Scientist: How does a small protein hold a surface where charged groups, which favor water, lie among greasy side chains? The target is a eukaryotic serine/threonine-protein phosphatase: MAPLDLDKYVEIARQCKYLPENDLKRLCDYVCDLLLEESNVQPVSTPVTVCGDIHGQFYDLCELFRTGGQVPDTNYIFMGDFVDRGYYSLETFTYLLALKAKWPDRITLLRGNHESRQITQVYGFYDECQTKYGNANAWRYCTKVFDMLTVAALIDEQILCVHGGLSPDIKTLDQIRTIERNQEIPHKGAFCDLVWSDPEDVDTWAISPRGAGWLFGAKVTNEFVHINNLRLICRAHQLVHEGYKFMFDDRLVTVWSAPNYCYRCGNIASIMVFKDVNTREPKLFRAVPDSERVIPPRTTTPYFL

The starting minibinder has 71 residues: QNYSSYSEAIKIKVRLIFYFFMVKFGLGAAVAAFEVMKKMSEEEVKALYDEVVEADPSIGYYEEHEGELNI

Predicted structure:
């Protein structure tokens, strides 16, 4: 079997182009093998830059890299939600996979709630794959990668990164480590909660209006960081208009990396730079102008997505 | 299957029905509703959407204004 041409894959993907179907399959299989060696709580060393949701906004991902630096010069953690909503989920995910394949030690990819078969069939990625390839094979290759994506990252043993938040079923990092991640995201329980939960001004726990995961408050956050010797929990999952938001006396931060979300929201985006565990610097960026992006033709349906 | 042939207007209604089941009954119910909708005609999806809007008129607002959903 011929070796993968990772330089070629990165160059194709950088131009907002998707790979031939067989090349995508090979890339996905290769990345699955790399992810098999990663733990559910993947250790990462500073310096590192932490990113939130991308949602297929390919040209804004390029602006993210202009702001934070290119792989491999900058070490990155992406906290999930690469796909759905935006126009270029396939090209966005392919680019991140190509970068992961070429520089596996310089980029860490976590699973968001959108890296699932069930959500992607509703919110765009399945349809995008079907339209671009004429069949669902690309989607199936990508969903195998979703199942292998790491659940959390741990920066210098002190800063936890997870897509959503906490779970009443998880008190310790070791309980995350024992999860069998190679499956579709369950509809309830610990794994579900890690990618669906949100922080909120509640005492402990409350039912989530999302219909999955929990709302979790300061008291449970303080307990979790104390038990696990953490300084900070980084997460994504919620749009923050200013790009980032600290909560619970700076024990939790939400990082949002899709500017002008869904091409409508007008928000700024951020990335969070950790030069070391004591230094956290948000860097802000805006959506690229429409003149610098290719936007697919609209159908006859009016806007609002 | 019928879903891949749906117009964009009907796919928006599918997403709003999914959202309704998600927030009212949870992720499992939303997934089950989606599996049923995949086998419906566009007219059957419209009829279901009308029932959902009758039950929760705010769903109709999302179709007309910002369809951005918190998922």
């Amino acid at each position: 079997m011929a070796p993968l041409d990772l330089d070629k894959y990165v160059e194709i993907a950088r131009q907002c182009k998707y790979l031939p179907e067989n090349d995508l399959k090979r890339l996905c299989d290769y990345v699955c093998d790399l992810l098999l060696e990663e733990s559910n709580v993947q250790p990462v060393s500073t310096p590192v830059t932490v990113c939130g949701d991308i949602h297929g906004q390919f040209y804004d991902l390029c602006e993210l890299f202009r702001t934070g630096g290119q792989v491999p010069d900058t070490n990155y953690i992406f906290m999930g939600d690469f796909v759905d909503r935006g126009y270029y989920s396939l090209e966005t995910f392919t680019y991140l996979l190509a970068l992961k394949a070429k520089w596996p030690d310089r980029i860490t990819l976590l699973r968001g709630n959108h890296e699932s078969r069930q959500i992607t069939q509703v919110y765009g990625f399945y349809d995008e794959c079907q339209t671009k390839y004429g069949n669902a094979n690309a989607w199936r290759y990508c969903t195998k990668v979703f199942d292998m994506l790491t659940v959390a990252a741990l920066i210098d043993e002190q800063i936890l990164c997870v897509h959503g938040g906490l779970s009443p079923d998880i008190k310790t990092l070791d309980q995350i480590r024992t999860i069998e991640r190679n499956q579709e995201i369950p509809h309830k329980g610990a794994f579900c909660d890690l990618v669906w939960s949100d922080p909120e001004d509640v005492d402990t726990w409350a039912i989530s209006p999302r219909g999955a995961g929990w709302l979790f408050g300061a008291k449970v956050t303080n307990e979790f960081v104390h038990i696990n010797n953490l300084r900070l929990i980084c997460r994504a999952h919620q749009l923050v208009h200013e790009g980032y938001k600290f909560m619970f006396d700076d024990r939790l931060v939400t990082v949002w990396s899709a500017p002008n979300y869904c091409y409508r929201c007008g928000n700024i985006a951020s990335i969070m730079v950790f030069k070391d565990v004591n230094t956290r610097e948000p860097k802000l960026f805006r959506a690229v102008p429409d003149s610098e992006r290719v936007i697919p033709p609209r159908t006859t349906t009016p806007y609002f997505l | 299957q019928n879903y891949s042939s749906y117009s964009e207007a009907i796919k928006i209604k599918v997403r709003l029905i999914f959202y309704f089941f998600m927030v009212k009954f949870g992720l499992g119910a939303a997934v089950a509703a989606f599996e049923v909708m995949k086998k419906m005609s566009e007219e059957e999806v419209k009829a279901l959407y009308d029932e959902v809007v009758e039950a929760d008129p705010s769903i109709g607002y999302y179709e007309e204004h910002e369809g951005e959903l918190n998922i």

Colleague: It must bury nonpolar surface while giving polar groups partners to replace their water. Every structure and binding verdict here comes from computation, not experiment.

Scientist: The first trial is M22Y+H65W. In the binder's first helix, M22 rests on target W196, while loop residue H65 has no steady partner. Does the modelled complex tighten or loosen?

Colleague: It loosens greatly, so the starting design stays. No reliable pose emerges to show which swap is responsible.

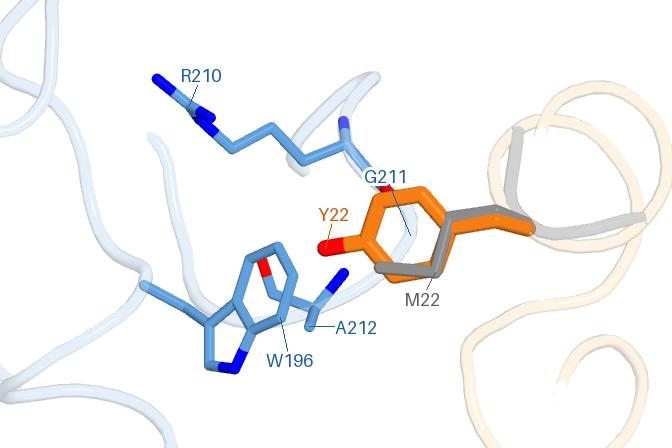
M22Y overlaid on the earlier pose near target W196 and R210, with the old side chain gray, the new orange and target residues blue. These views use one predicted model apiece and draw its polar contacts as dashes; the text goes by what most predictions agree on, which may be fewer bonds.

Scientist: Binder Y6 has no stable contact, and G67 grazes target F304 and L305. Following Y6F+G67D, how does binding compare?

Colleague: It is predicted to be better, making this the running best. F6 remains unengaged, but D67 lies against target C262, R264 and C265, forming a salt bridge with R264. Binder E64 adds a backbone hydrogen bond to that arginine. Charge pairing plausibly helps, though neither swap is tested alone.

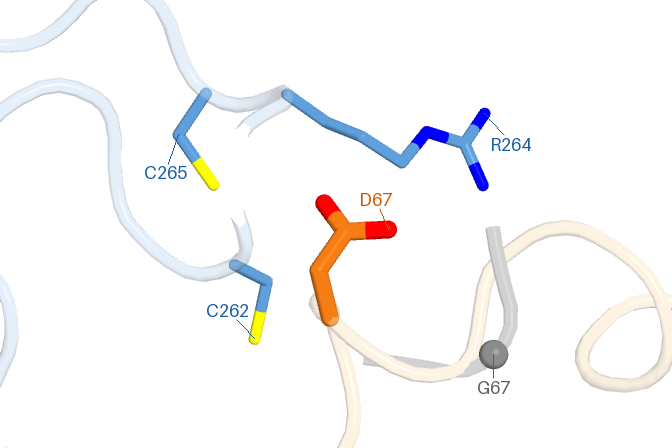
G67D near target C262, R264 and C265, with the old binder overlaid on the new pose.

Scientist: Binder M22 now touches target W196 and R210. Would M22Q tighten or loosen the grip?

Colleague: Tighten it, in the prediction, and the swap is kept. Q22 still leans on W196 and hydrogen-bonds to the R210 backbone. Its amide probably satisfies a polar group that methionine can only cover.

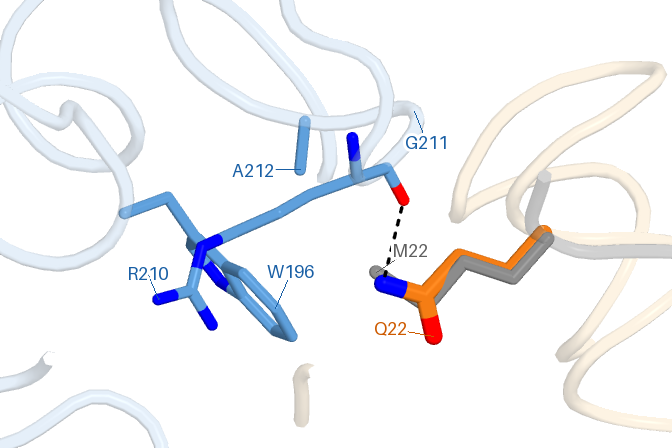
M22Q beside target W196, R210, G211 and A212.

Scientist: Binder loop residue S41 lacks a steady partner. Terminal I71 sits against target R85, H114 and Y123, with backbone bonds to N113 and H114. After S41T+I71V, does binding go down?

Colleague: No, predicted binding rises, and both swaps carry forward. T41 stays unengaged, while V71 keeps the packing and moves its backbone bond to target R210. Valine may seat the tail better, but its contribution isn't isolated.

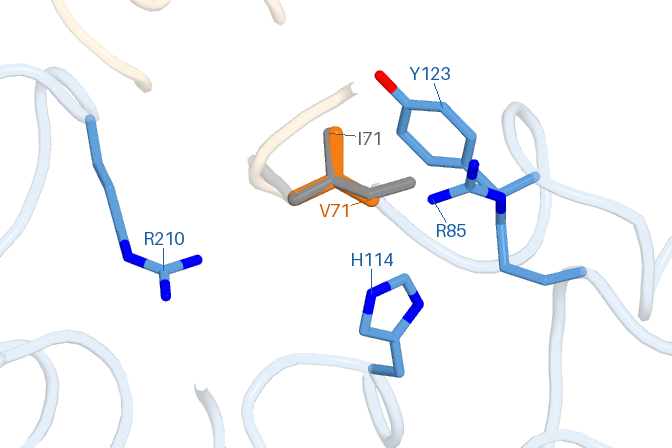
I71V among target R85, H114, Y123 and R210.

Scientist: Y19, in the binder's first helix, only brushes target Y123. True or false: Y19L binds about as well as the running best?

Colleague: False; it is predicted to bind far worse. L19 meets target L305, while binder E64 and E66 lose their backbone bonds to target R264 and R85. The tyrosine may help position the tail despite its light contact.

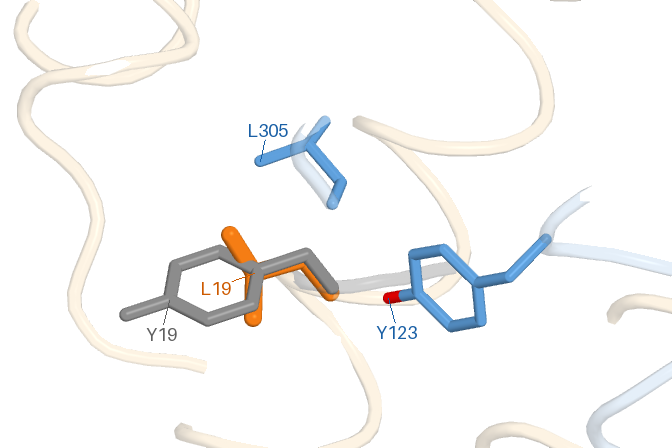
Y19L with target Y123 and L305.

Scientist: Binder D67 pairs with target R264, and V71 nestles against R85, H114 and Y123. How does D67E+V71F alter recognition?

Colleague: Modelled recognition worsens. E67 keeps its neighbors but loses the salt bridge, and F71 lies on target Y123 and W196. Either side chain may be too long for the earlier fit.

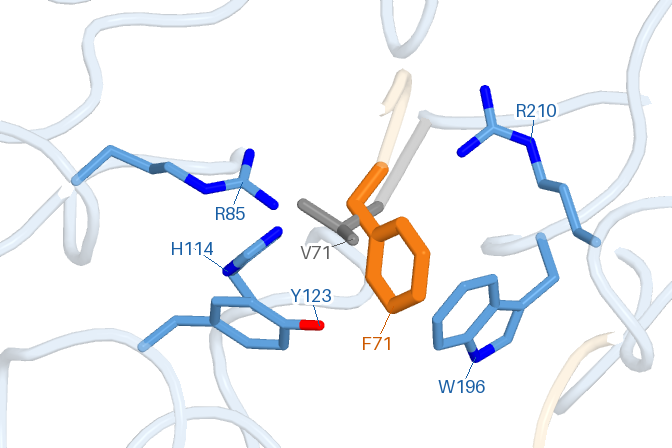
V71F amid target R85, H114, Y123 and W196.

Scientist: Binder loop residue S4 skims target D127 and Q130. Does S4K tighten or loosen the complex?

Colleague: Neither; computed binding is about the same, so serine stays. K4 finds no lasting partner, suggesting that a nearby acid isn't enough to secure a salt bridge.

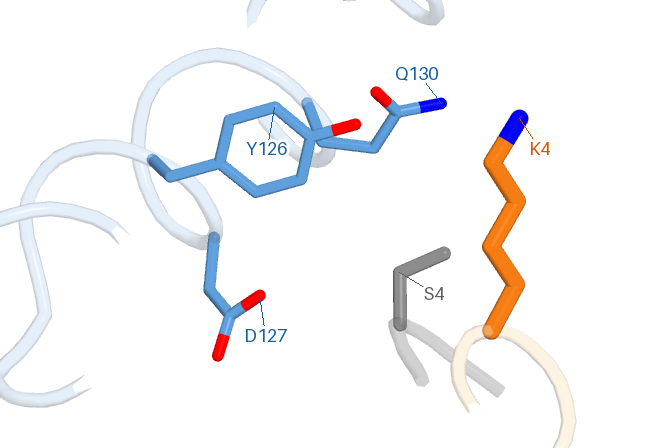
S4K near target Y126, D127 and Q130.

Scientist: In the binder's first helix, R15 lies across target V122 and Y123, and Y19 grazes Y123. Following R15E+Y19F, how does binding compare with the running best?

Colleague: Far worse, by prediction. E15 loses steady contact, F19 still grazes Y123, and the pose shifts, shedding tail contacts. A shorter, oppositely charged residue at 15 could be responsible, as could the missing hydroxyl at 19.

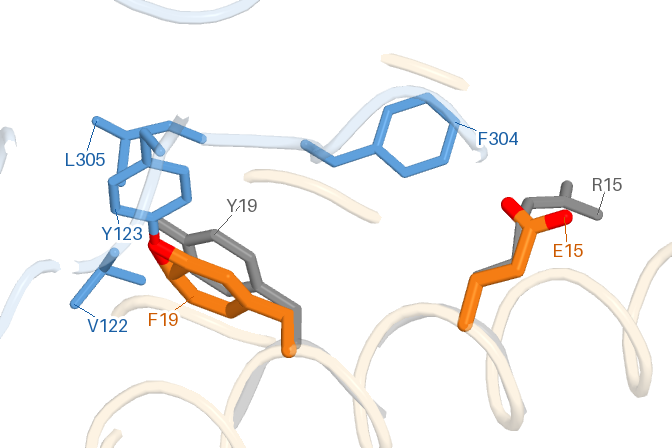
R15E+Y19F near target V122 and Y123, with the old binder overlaid on the new pose.

Scientist: Binder R15 covers target V122 and Y123, while Q22 touches W196 and bonds to R210. Would R15P+Q22L tighten or loosen the grip?

Colleague: Loosen it, the model says. Both positions still pack, but L22 cannot make glutamine's hydrogen bond, and binder K11 loses its salt bridge to target D127. Proline may also strain the helix.

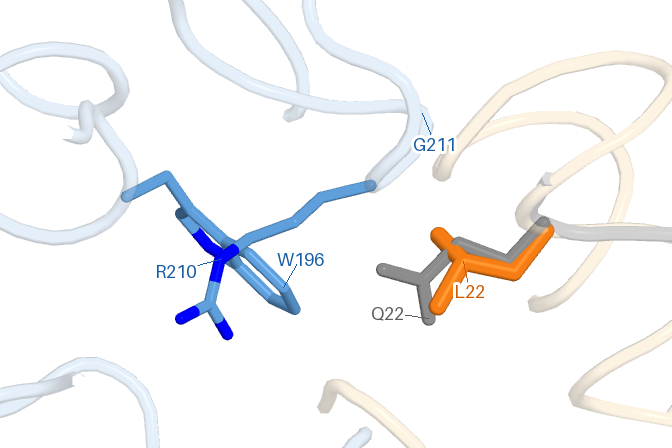
Q22L beside target W196, R210 and G211.

Scientist: Binder V71 contacts target R85, H114 and Y123. After V71A, does binding drop?

Colleague: Yes, predicted binding drops. A71 merely brushes target L239, and binder E64, E66 and N70 lose backbone bonds. A methyl group seems too small to anchor the tail.

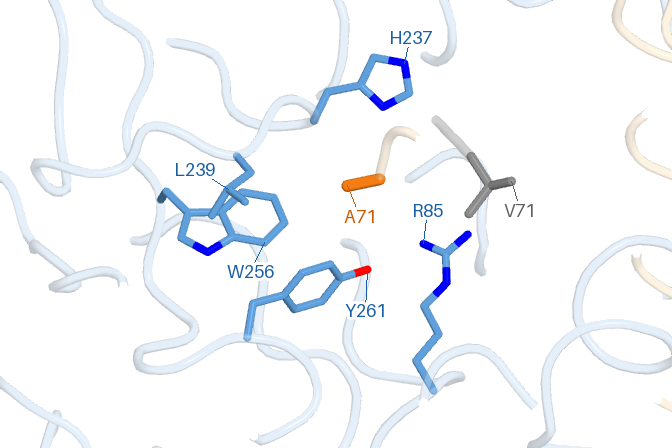
V71A near target R85, H237 and L239, with the old binder overlaid on the new pose.

Scientist: V31, in the binder's second helix, touches target Q118 and H187. My claim is that V31I binds about equally. True or false?

Colleague: True, as modelled, and valine stays. I31 keeps only Q118, and binder N70 loses its packing and backbone bond with target R210. The contacts don't explain why that costs so little.

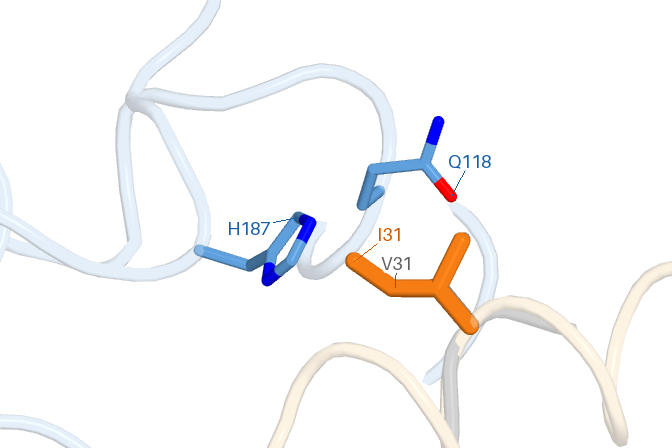
V31I with target Q118 and H187.

Scientist: Binder R15 rests on target V122 and Y123, while K38, in the second helix, just reaches target Q121. How does R15Y+K38Y alter recognition?

Colleague: Predicted recognition worsens sharply. Y38 makes only glancing contact, while Y15 engages target Y123, P302, F304 and L305. The pose shifts and tail bonds disappear, so the new packing may compete with the earlier arrangement.

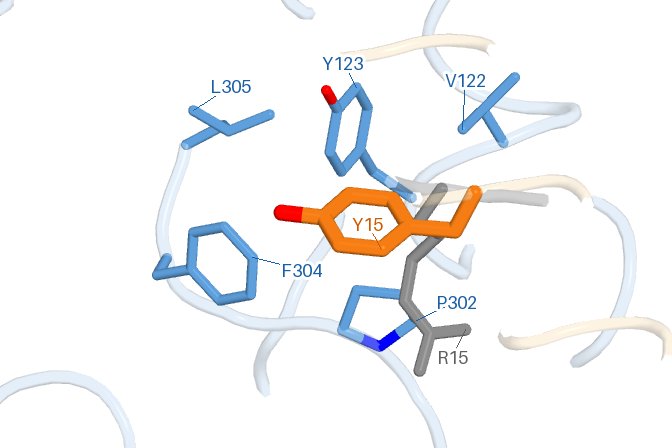
R15Y among target V122, Y123, P302, F304 and L305.

Scientist: R15A+Q22M changes the binder residues on target V122 and Y123, and on W196 and R210. Does the modelled complex tighten or loosen?

Colleague: It loosens. A15 touches target Y123 and F304 but not V122, and M22 packs without the hydrogen bond. That fits glutamine's earlier advantage, though alanine's share is unknown.

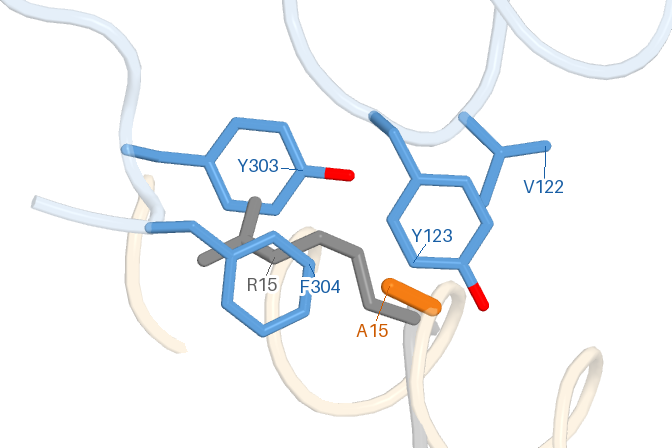
R15A near target V122, Y123 and F304.

Scientist: L69, in the binder's tail, lightly touches target R85 and Y123. Following L69Y, how does binding compare?

Colleague: It is expected to be worse. Y69 settles on target L305, and binder E64, E66 and N70 lose backbone bonds. The ring probably draws the tail out of place.

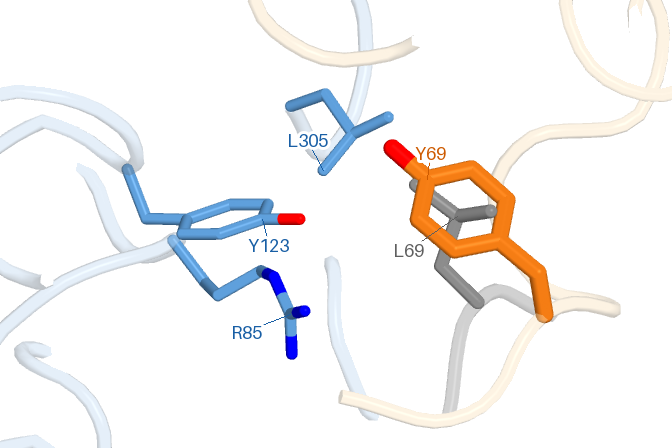
L69Y with target R85, Y123 and L305.

Scientist: Binder L69 skims target R85 and Y123, while V71 presses on both and on H114. Would L69F+V71I tighten or loosen the grip?

Colleague: Loosen it greatly, in the prediction. The pose shifts, leaving both residues grazing the target around Y303. Isoleucine packed at 71 in earlier designs, so the ring or the combined bulk may be at fault.

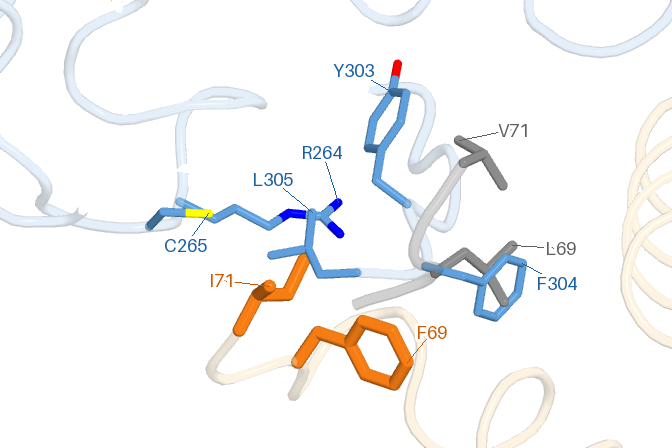
L69F+V71I near target R264, Y303 and F304, with the old binder overlaid on the new pose.

Scientist: Binder K38 brushes target Q121, and V71 sits against R85, H114 and Y123. After K38I+V71A, does binding fall?

Colleague: Yes, computed binding falls steeply. Neither new residue holds a steady contact, and the tail loses bonds to target R85 and R264. V71A alone costs less, so K38I probably adds harm, though its contacts don't show how.

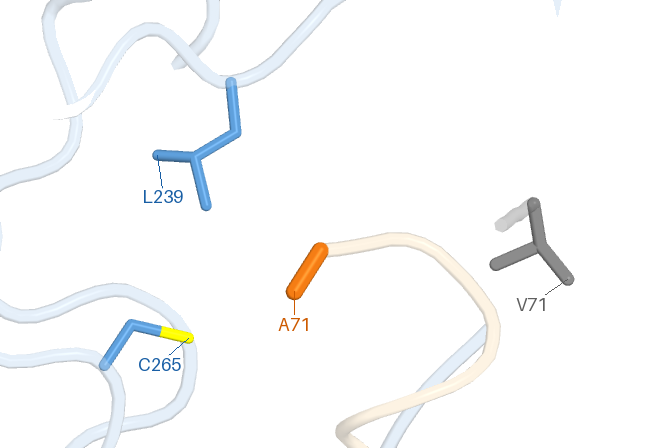
V71A near target L239 and C265, with the old binder overlaid on the new pose.

Scientist: Which design is best overall?

Colleague: The one carrying Y6F+M22Q+S41T+G67D+I71V, with a confidently modelled interface and far better predicted binding than the start: QNYSSFSEAIKIKVRLIFYFFQVKFGLGAAVAAFEVMKKMTEEEVKALYDEVVEADPSIGYYEEHEDELNV

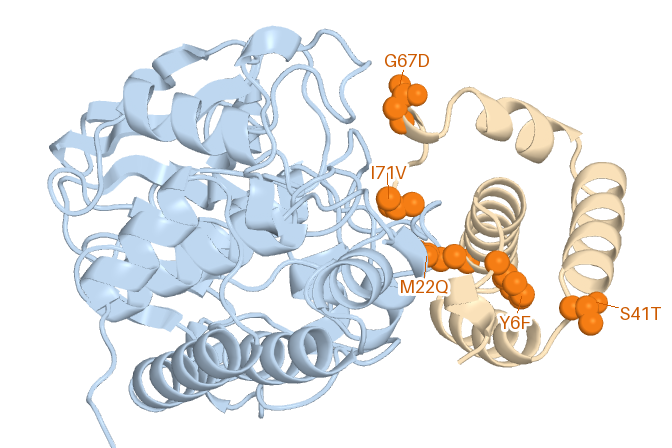
The final complex, with the target pale blue, the binder pale orange and side chains changed from the start as orange spheres.

Scientist: So what does this target want from a binder?

Colleague: The predictions favor packed helices and an anchored tail. Binder R15, F18 and F34 cover the target helix around V122, L27 and V31 meet target H187, and K11 pairs with target D127, though most of these go unvaried. Position 22 favors glutamine, which packs against target W196 while bonding to the R210 backbone.

In the tail, they favor aspartate at 67, reaching target R264, and compact valine at 71, against target R85, H114 and Y123. Binder E64, E66 and N70 supply backbone bonds to target arginines.

Keep Y19 and probably R15, and avoid alanine at 71 or rings at 69 and 71. Be wary of new packing on target L305, which repeatedly accompanies lost tail bonds and weaker predicted binding.